The target is a bacterial DUF4928 domain-containing protein.

Target sequence: MQFTLKINSPNSLQSIICDLIESAFERQREVAGTMIAGAVMQHLVGAKLEIALPGVTIEHHGFSVADAPGGRKGDFLIGDAAIHVTTAPTDALIRKCCDNLNENFRPVIITTQSGAYGAEALARNAGITKRIDVLAVDQFIATNVHEWSKFVLSQRPTTLLQLIEVYNRIIEQCETDPSLKISAG

Starting minibinder: DDDDDDDDLEEEFERFQRFVSDAINNRDRSRDDRREASRFLLRFLFGESIRRVLRYFRDYERRRRRR

The two are predicted to dock like this:
Amino acid sequence: MQFTLKINSPNSLQSIICDLIESAFERQREVAGTMIAGAVMQHLVGAKLEIALPGVTIEHHGFSVADAPGGRKGDFLIGDAAIHVTTAPTDALIRKCCDNLNENFRPVIITTQSGAYGAEALARNAGITKRIDVLAVDQFIATNVHEWSKFVLSQRPTTLLQLIEVYNRIIEQCETDPSLKISAG
Amino acid sequence: DDDDDDDDLEEEFERFQRFVSDAINNRDRSRDDRREASRFLLRFLFGESIRRVLRYFRDYERRRRRR
Repeated sequence: MQFTLKINSPNSLQSIICDLIESAFERQREVAGTMIAGAVMQHLVGAKLEIALPGVTIEHHGFSVADAPGGRKGDFLIGDAAIHVTTAPTDALIRKCCDNLNENFRPVIITTQSGAYGAEALARNAGITKRIDVLAVDQFIATNVHEWSKFVLSQRPTTLLQLIEVYNRIIEQCETDPSLKISAG
Repeated sequence: DDDDDDDDLEEEFERFQRFVSDAINNRDRSRDDRREASRFLLRFLFGESIRRVLRYFRDYERRRRRR
């Protein structure tokens, strides 16, 4: 019932993450009205941020927790960076990025590869292309994993196993559905 | 030129991590430190090499120490 991630796969790290996210979309398509892929993406990003920033407290929120107008600046706030994680960027997200800019925050959009193309087009139409950063989630998670593992203060490697452990803890803290967890295969 | 080895790089990366953590968590840090910490962090998370990020950090530290 949980997702499975093969930690000894010969595939690239980026493709392993991409396959995991595709599995989340497949399950989402089988269970109407669920937001499985969005929850997995958000909490994977949260796990990467915790591993990358051991001295910074990362606030994690349940995926379905609504945000009041004027509430959180993004799904994660790191210094002045407002990070938005979405499966499908919209004009409403771009307007929120404009609000971030007007409040002197730096908006970052983390989405799927196809969503990144859409976000770039929407940002172009709004005239903010040069003022935001847009990344694909699989690339974001995979970036610098090997270098990170060599230079982590605790000498803990930033590996798939560490990512799974932190992600599963976030799921336990923030979600009620244990099937969102990842087991190492 | 910068002749790095793994021990020097690891120590410098630890200083960078402490700088970023302190600048983000510490309300008494200057606005410049907060802004630069966020920039360095995002560059690293977005795929800049550790060596390049640490070069930017060294340059920032030197500018701060001039005064």

All structures and binding outcomes here are computed predictions, and none has been measured experimentally.

The first variant swaps E10→A in the binder's first helix and F44→L in its second. The starting design has no reliable placement on the target, so neither old residue has known contacts. Predicted affinity is about unchanged, and the start remains the running best. A10 only grazes target F151, and L44 target N144.

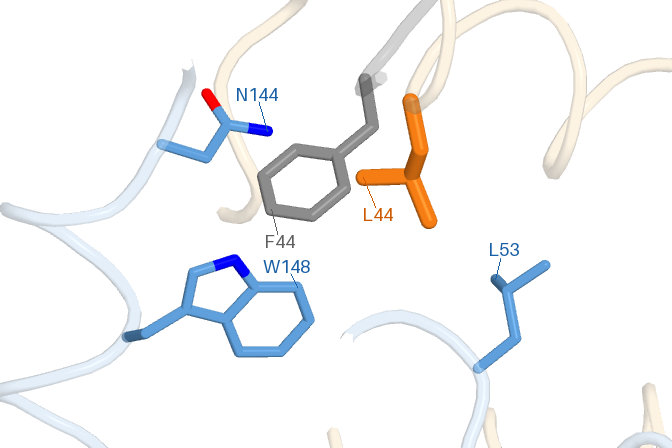
F44→L near target L53, N144 and W148, with the old side chain gray, the new one orange and target residues blue. The close-ups each come from a single predicted structure, whose polar contacts are dashed; the text follows the consensus of the predictions, so the two can differ.

Next come S38→T in the second helix and R64→K in the third, again without known contacts. This variant is predicted to bind far better and becomes the running best. T38 hydrogen-bonds to the backbone of target D80 and rests against D80 and A81, while K64 finds no lasting partner. Threonine, offering both a hydroxyl and a methyl, is the likelier contributor, though the swaps are not separated.

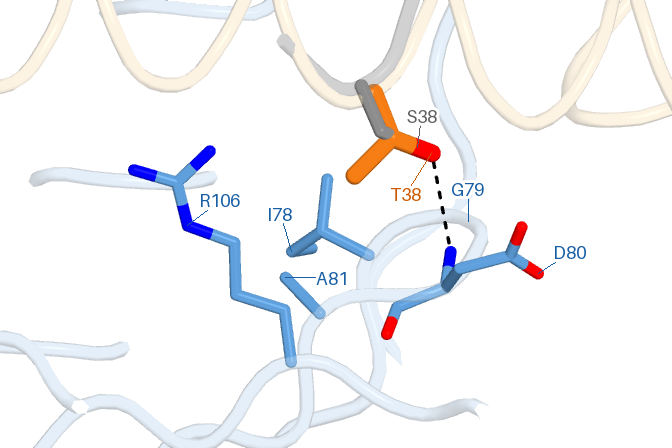
S38→T beside target G79, D80 and A81.

R31→H and R34→P both alter the second helix. R31 has no stable contact, whereas R34 lies against target G79 and D80 and forms a salt bridge with D80. The pair is predicted to be very harmful, and the binder loses its reliable placement. Proline lacks the backbone NH for helical hydrogen bonding, so it may distort this helix.

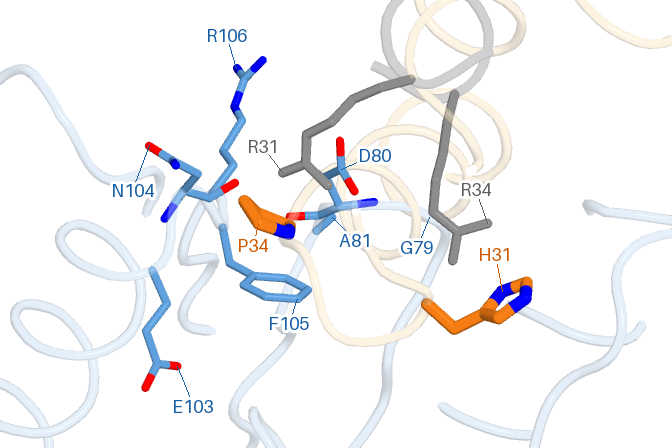
R34→P and R31→H, overlaid on the running best's pose, near target G79, D80 and F105.

I24→N changes a first-helix residue touching target G79, and R34→K changes the arginine paired with target D80. Predicted affinity is lower. N24 meets target V56 instead, K34 has no lasting contact, and T38 loses its hydrogen bond. A loosened hold on the target's G79–D80 loop may be responsible.

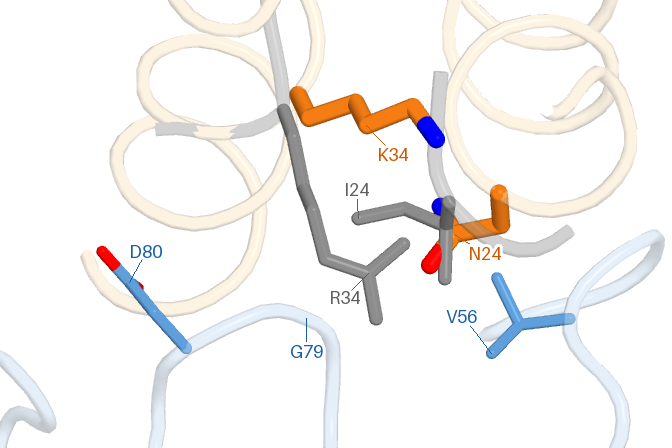
I24→N and R34→K with target V56, G79 and D80.

The following variant combines R39→Y and L45→T in the second helix. R39 sits near the like-charged target R106, and L45 nestles against target L49, L53 and F140. It is predicted to bind much worse, with no dependable placement. Any relief of charge repulsion is probably outweighed by putting a small polar residue on a hydrophobic patch.

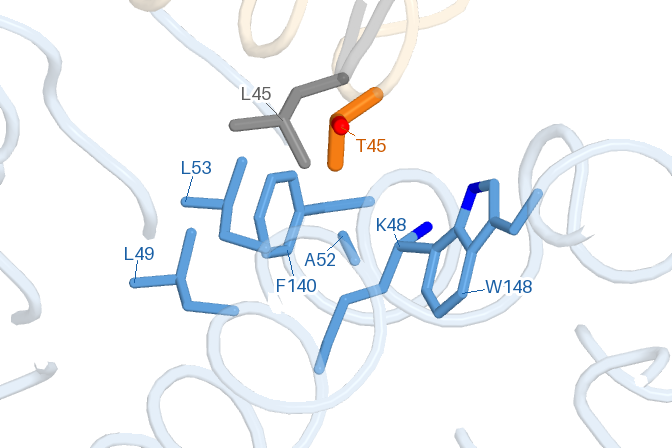
L45→T among target L49, L53 and F140.

In the same helix, L41→V changes a residue touching target L53. Its companion, F44→Y, changes one that contacts target N144, E147 and W148, with a backbone hydrogen bond to N144. The pair is predicted to be helpful and joins the running best. V41 still meets L53, Y44 keeps its hold on N144, and binder I24 now reaches target I78. Valine's smaller size may let the helices settle closer, but either swap could matter.

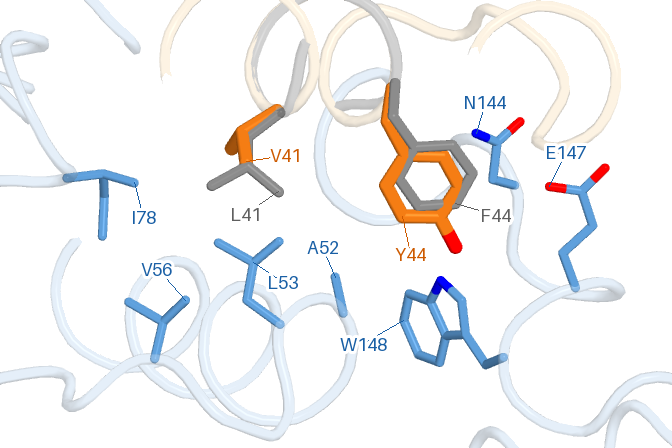
F44→Y and L41→V near target L53, I78, N144 and W148.

R34→F, Y44→D and E48→V arrive together. R34 pairs with target D80, while Y44 and the loop residue E48 make backbone hydrogen bonds to target N144. Predicted affinity is far lower, and the binder can no longer be placed reliably. Aspartate may be repelled by target E147, and it also gives up the ring that covered N144, though all three swaps are suspects.

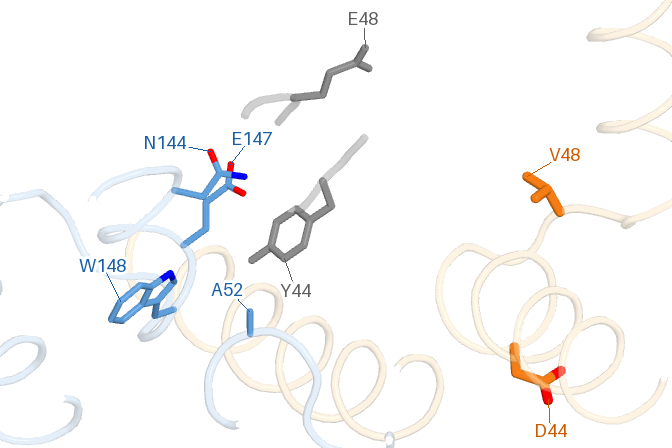
Y44→D and E48→V, overlaid on the running best's pose, near target N144, E147 and W148.

Another variant makes the conservative swaps I24→V, T38→S and I50→L. I24 touches target I78 and G79, T38 holds target D80 and A81, and third-helix I50 lies against target E147. The result is predicted to bind far worse. V24 no longer reaches I78, L50 shifts toward target F151, and R34 loses its salt bridge. S38 still hydrogen-bonds to D80 but lacks threonine's snug fit, which suggests that the methyl matters.

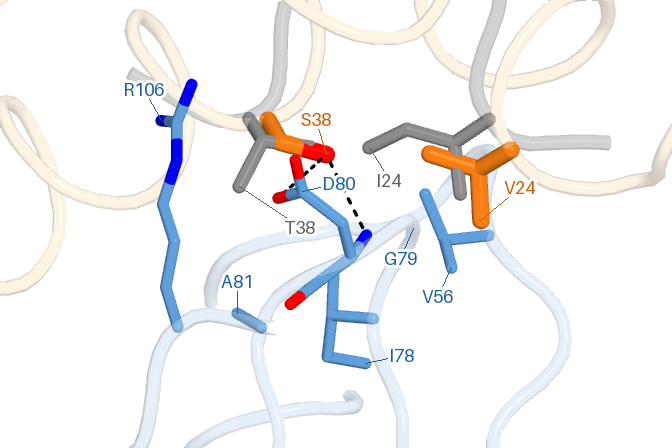
T38→S and I24→V beside target I78, G79, D80 and A81.

Q17→R alone changes a first-helix residue that brushes target P54. The swap is predicted to be harmless but brings no gain, so it is not kept. R17 leans more fully on P54, a contact that apparently adds little.

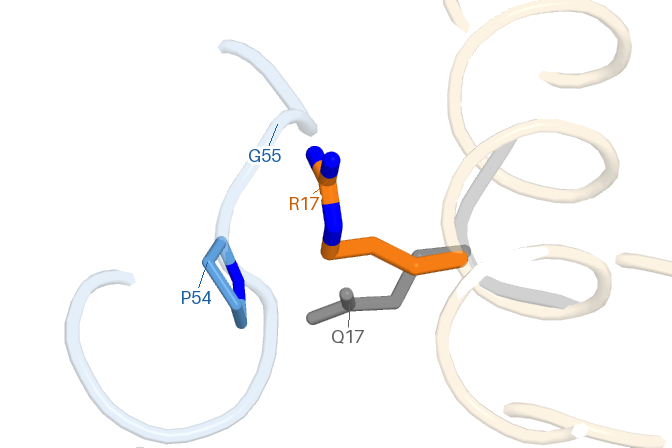
Q17→R next to target P54 and G55.

V20→A shortens a first-helix side chain that just reaches target V56. Predicted affinity stays about level, and the running best stands. A20 has no persistent contact, and binder S21 loses its hydrogen bond to target G55, so both interactions seem dispensable.

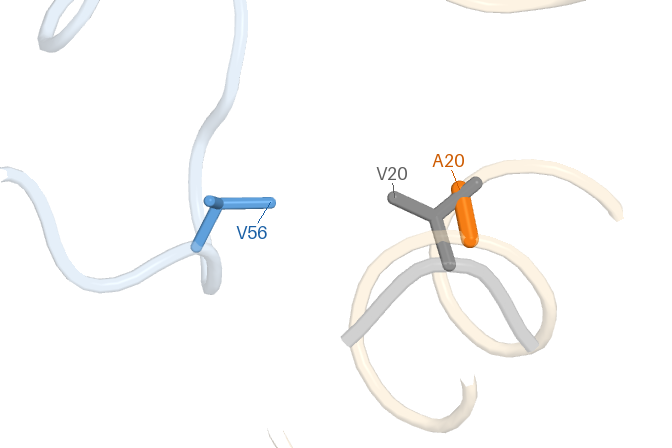
V20→A opposite target V56.

Next are E14→R, S21→A and R66→A. Of the old residues, only S21 engages the target, hydrogen-bonding to the backbone of G55. The variant is predicted to bind better, and all three swaps carry forward. A21 sits against G55, binder E10 gains contact with target F151, and R14 and A66 remain free. Alanine may stabilize the helix while fitting close to the target's loop, but the credit cannot be divided.

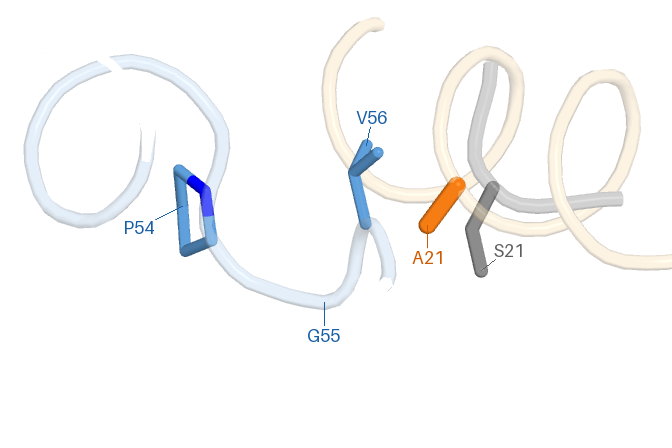
S21→A beside target P54, G55 and V56.

V20→M, V41→F and I50→Y each add bulk. V20 skims target V56, V41 touches target L53, and I50 contacts target E147 and F151. Predicted affinity is lower. M20 makes only glancing contact and Y50 keeps the same partners. F41 spreads across target L49, L53, I78, A81 and I83, but binder L42 loses A81 and L45 loses L49. The ring may gain its contacts by displacing its neighbors.

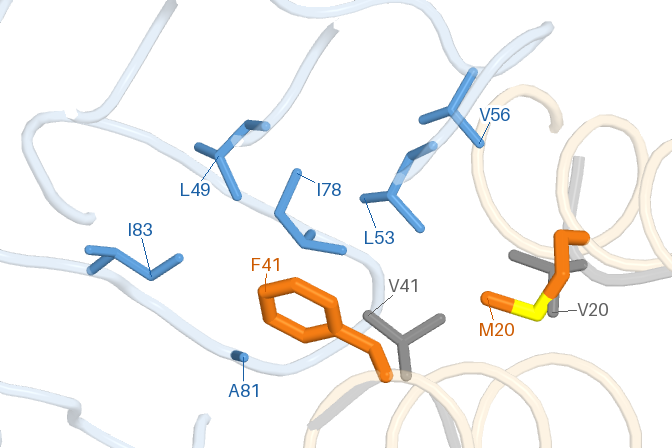
V41→F and V20→M among target L49, L53, V56, I78 and I83.

T38→L, G47→L and I50→N follow. T38 hydrogen-bonds to target D80, the loop residue G47 lightly touches target T143 and N144, and I50 rests on target E147 and F151. Together they are predicted to be very harmful. L47 merely grazes T143, and N50 adds a hydrogen bond to E147 but leaves F151. L38 has no hydroxyl to offer D80, and R34's salt bridge and binder N25's hydrogen bond to target T57 also vanish. Disruption around D80 is a plausible cause.

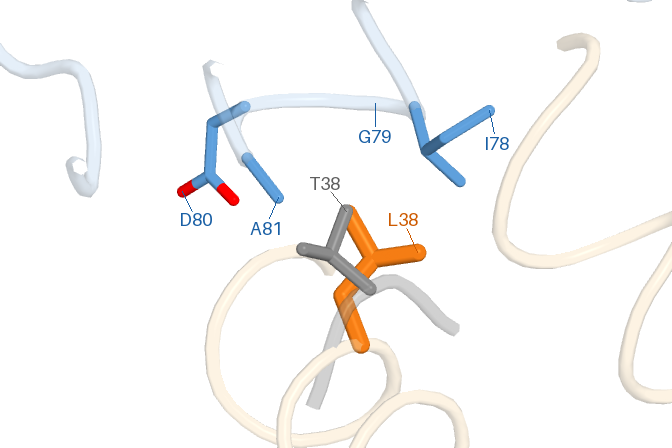
T38→L against target G79, D80 and A81.

R34→T alone replaces the arginine that forms a salt bridge with target D80. Predicted affinity is higher, making this the running best. T34 touches target G79, while the binder's loop residue R27 takes over the salt bridge, hydrogen-bonds to G79's backbone and lies against target F105. The compact threonine probably makes room for this better-placed arginine, outweighing lost contacts from E10 to target F151 and L45 to target L49.

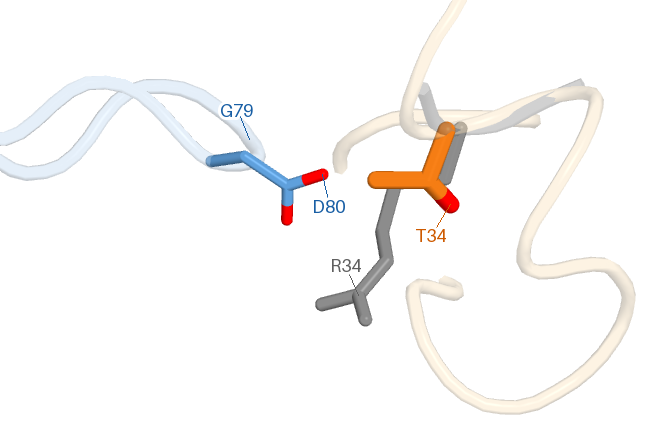
R34→T beside target G79 and D80.

E10→R, Q17→R and V41→L are then combined. E10 now has no stable partner, Q17 brushes target P54 and W148, and V41 touches target L53. This variant is predicted to bind worse. R10 hydrogen-bonds to the backbone of target K150 and meets F151, R17 stays marginal, and L41 still touches L53. The contacts alone do not explain the decline.

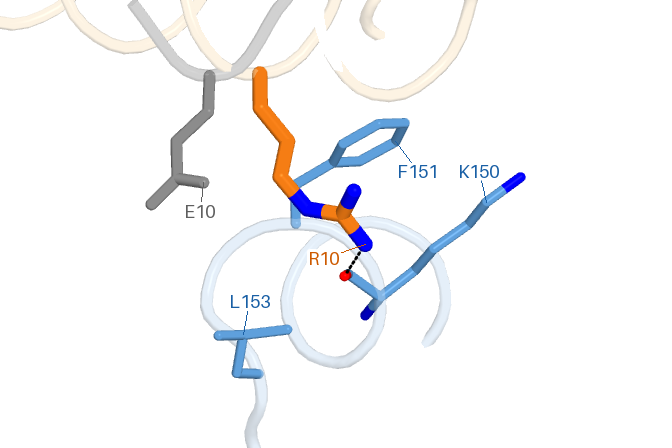
E10→R near target K150, F151 and L153.

E10→R and Q17→R return, this time with R18→A, which changes a first-helix residue with no lasting target contact. The set is predicted to be harmless, without improving on the running best. R10 again engages target K150 and F151, R17 leans on target P54, and A18 stays free. The comparison points to V41→L as the previous variant's liability, unless R18→A is compensating here.

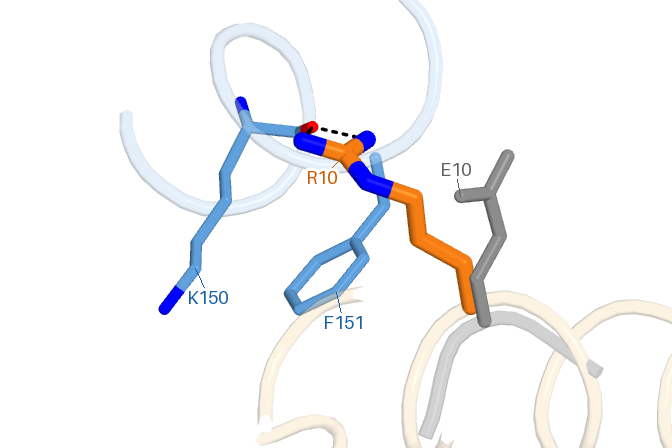
E10→R alongside target K150 and F151.

The best design overall carries E14→R, S21→A, R34→T, S38→T, L41→V, F44→Y, R64→K and R66→A. It is predicted to bind far better than the start, with a confidently modelled interface.

Final minibinder: DDDDDDDDLEEEFRRFQRFVADAINNRDRSRDDTREATRFVLRYLFGESIRRVLRYFRDYERRKRAR

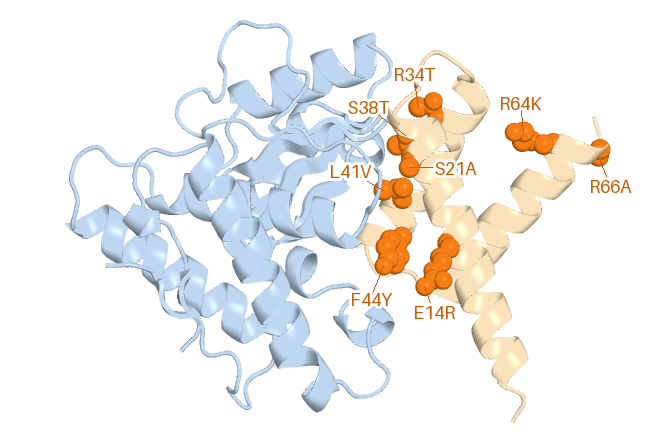
The final complex, with the target pale blue, the binder pale orange and side chains that differ from the start as orange spheres.

For this target, the predictions favor a close, partly polar fit around its I78–A81 stretch. Binder position 38 suits threonine, with a hydroxyl for D80's backbone and a methyl for packing. Isoleucine at 24 covers I78 and G79, and threonine at 34 appears to let R27 reach D80, which R31 also pairs with. Nearby, binder A21 and N25 meet the target's G55–T57 loop.

The binder's second helix supplies the main hydrophobic face. A compact valine at 41 meets target L53, L45 meets F140, and L42 and F46 cover the strands around V108, though those two are never varied. Binder Y44 and I50 make backbone hydrogen bonds to target N144 and E147, and Y44 and F13 contact target W148.

The predictions argue against proline in the second helix, bulk at 41, aspartate at 44, polar residues at 24 or 45, and serine or leucine at 38, although each of these appears only alongside other swaps. Extra contacts from positions 10 and 17 bring no predicted gain, so they are not worth trading for a close fit at the center.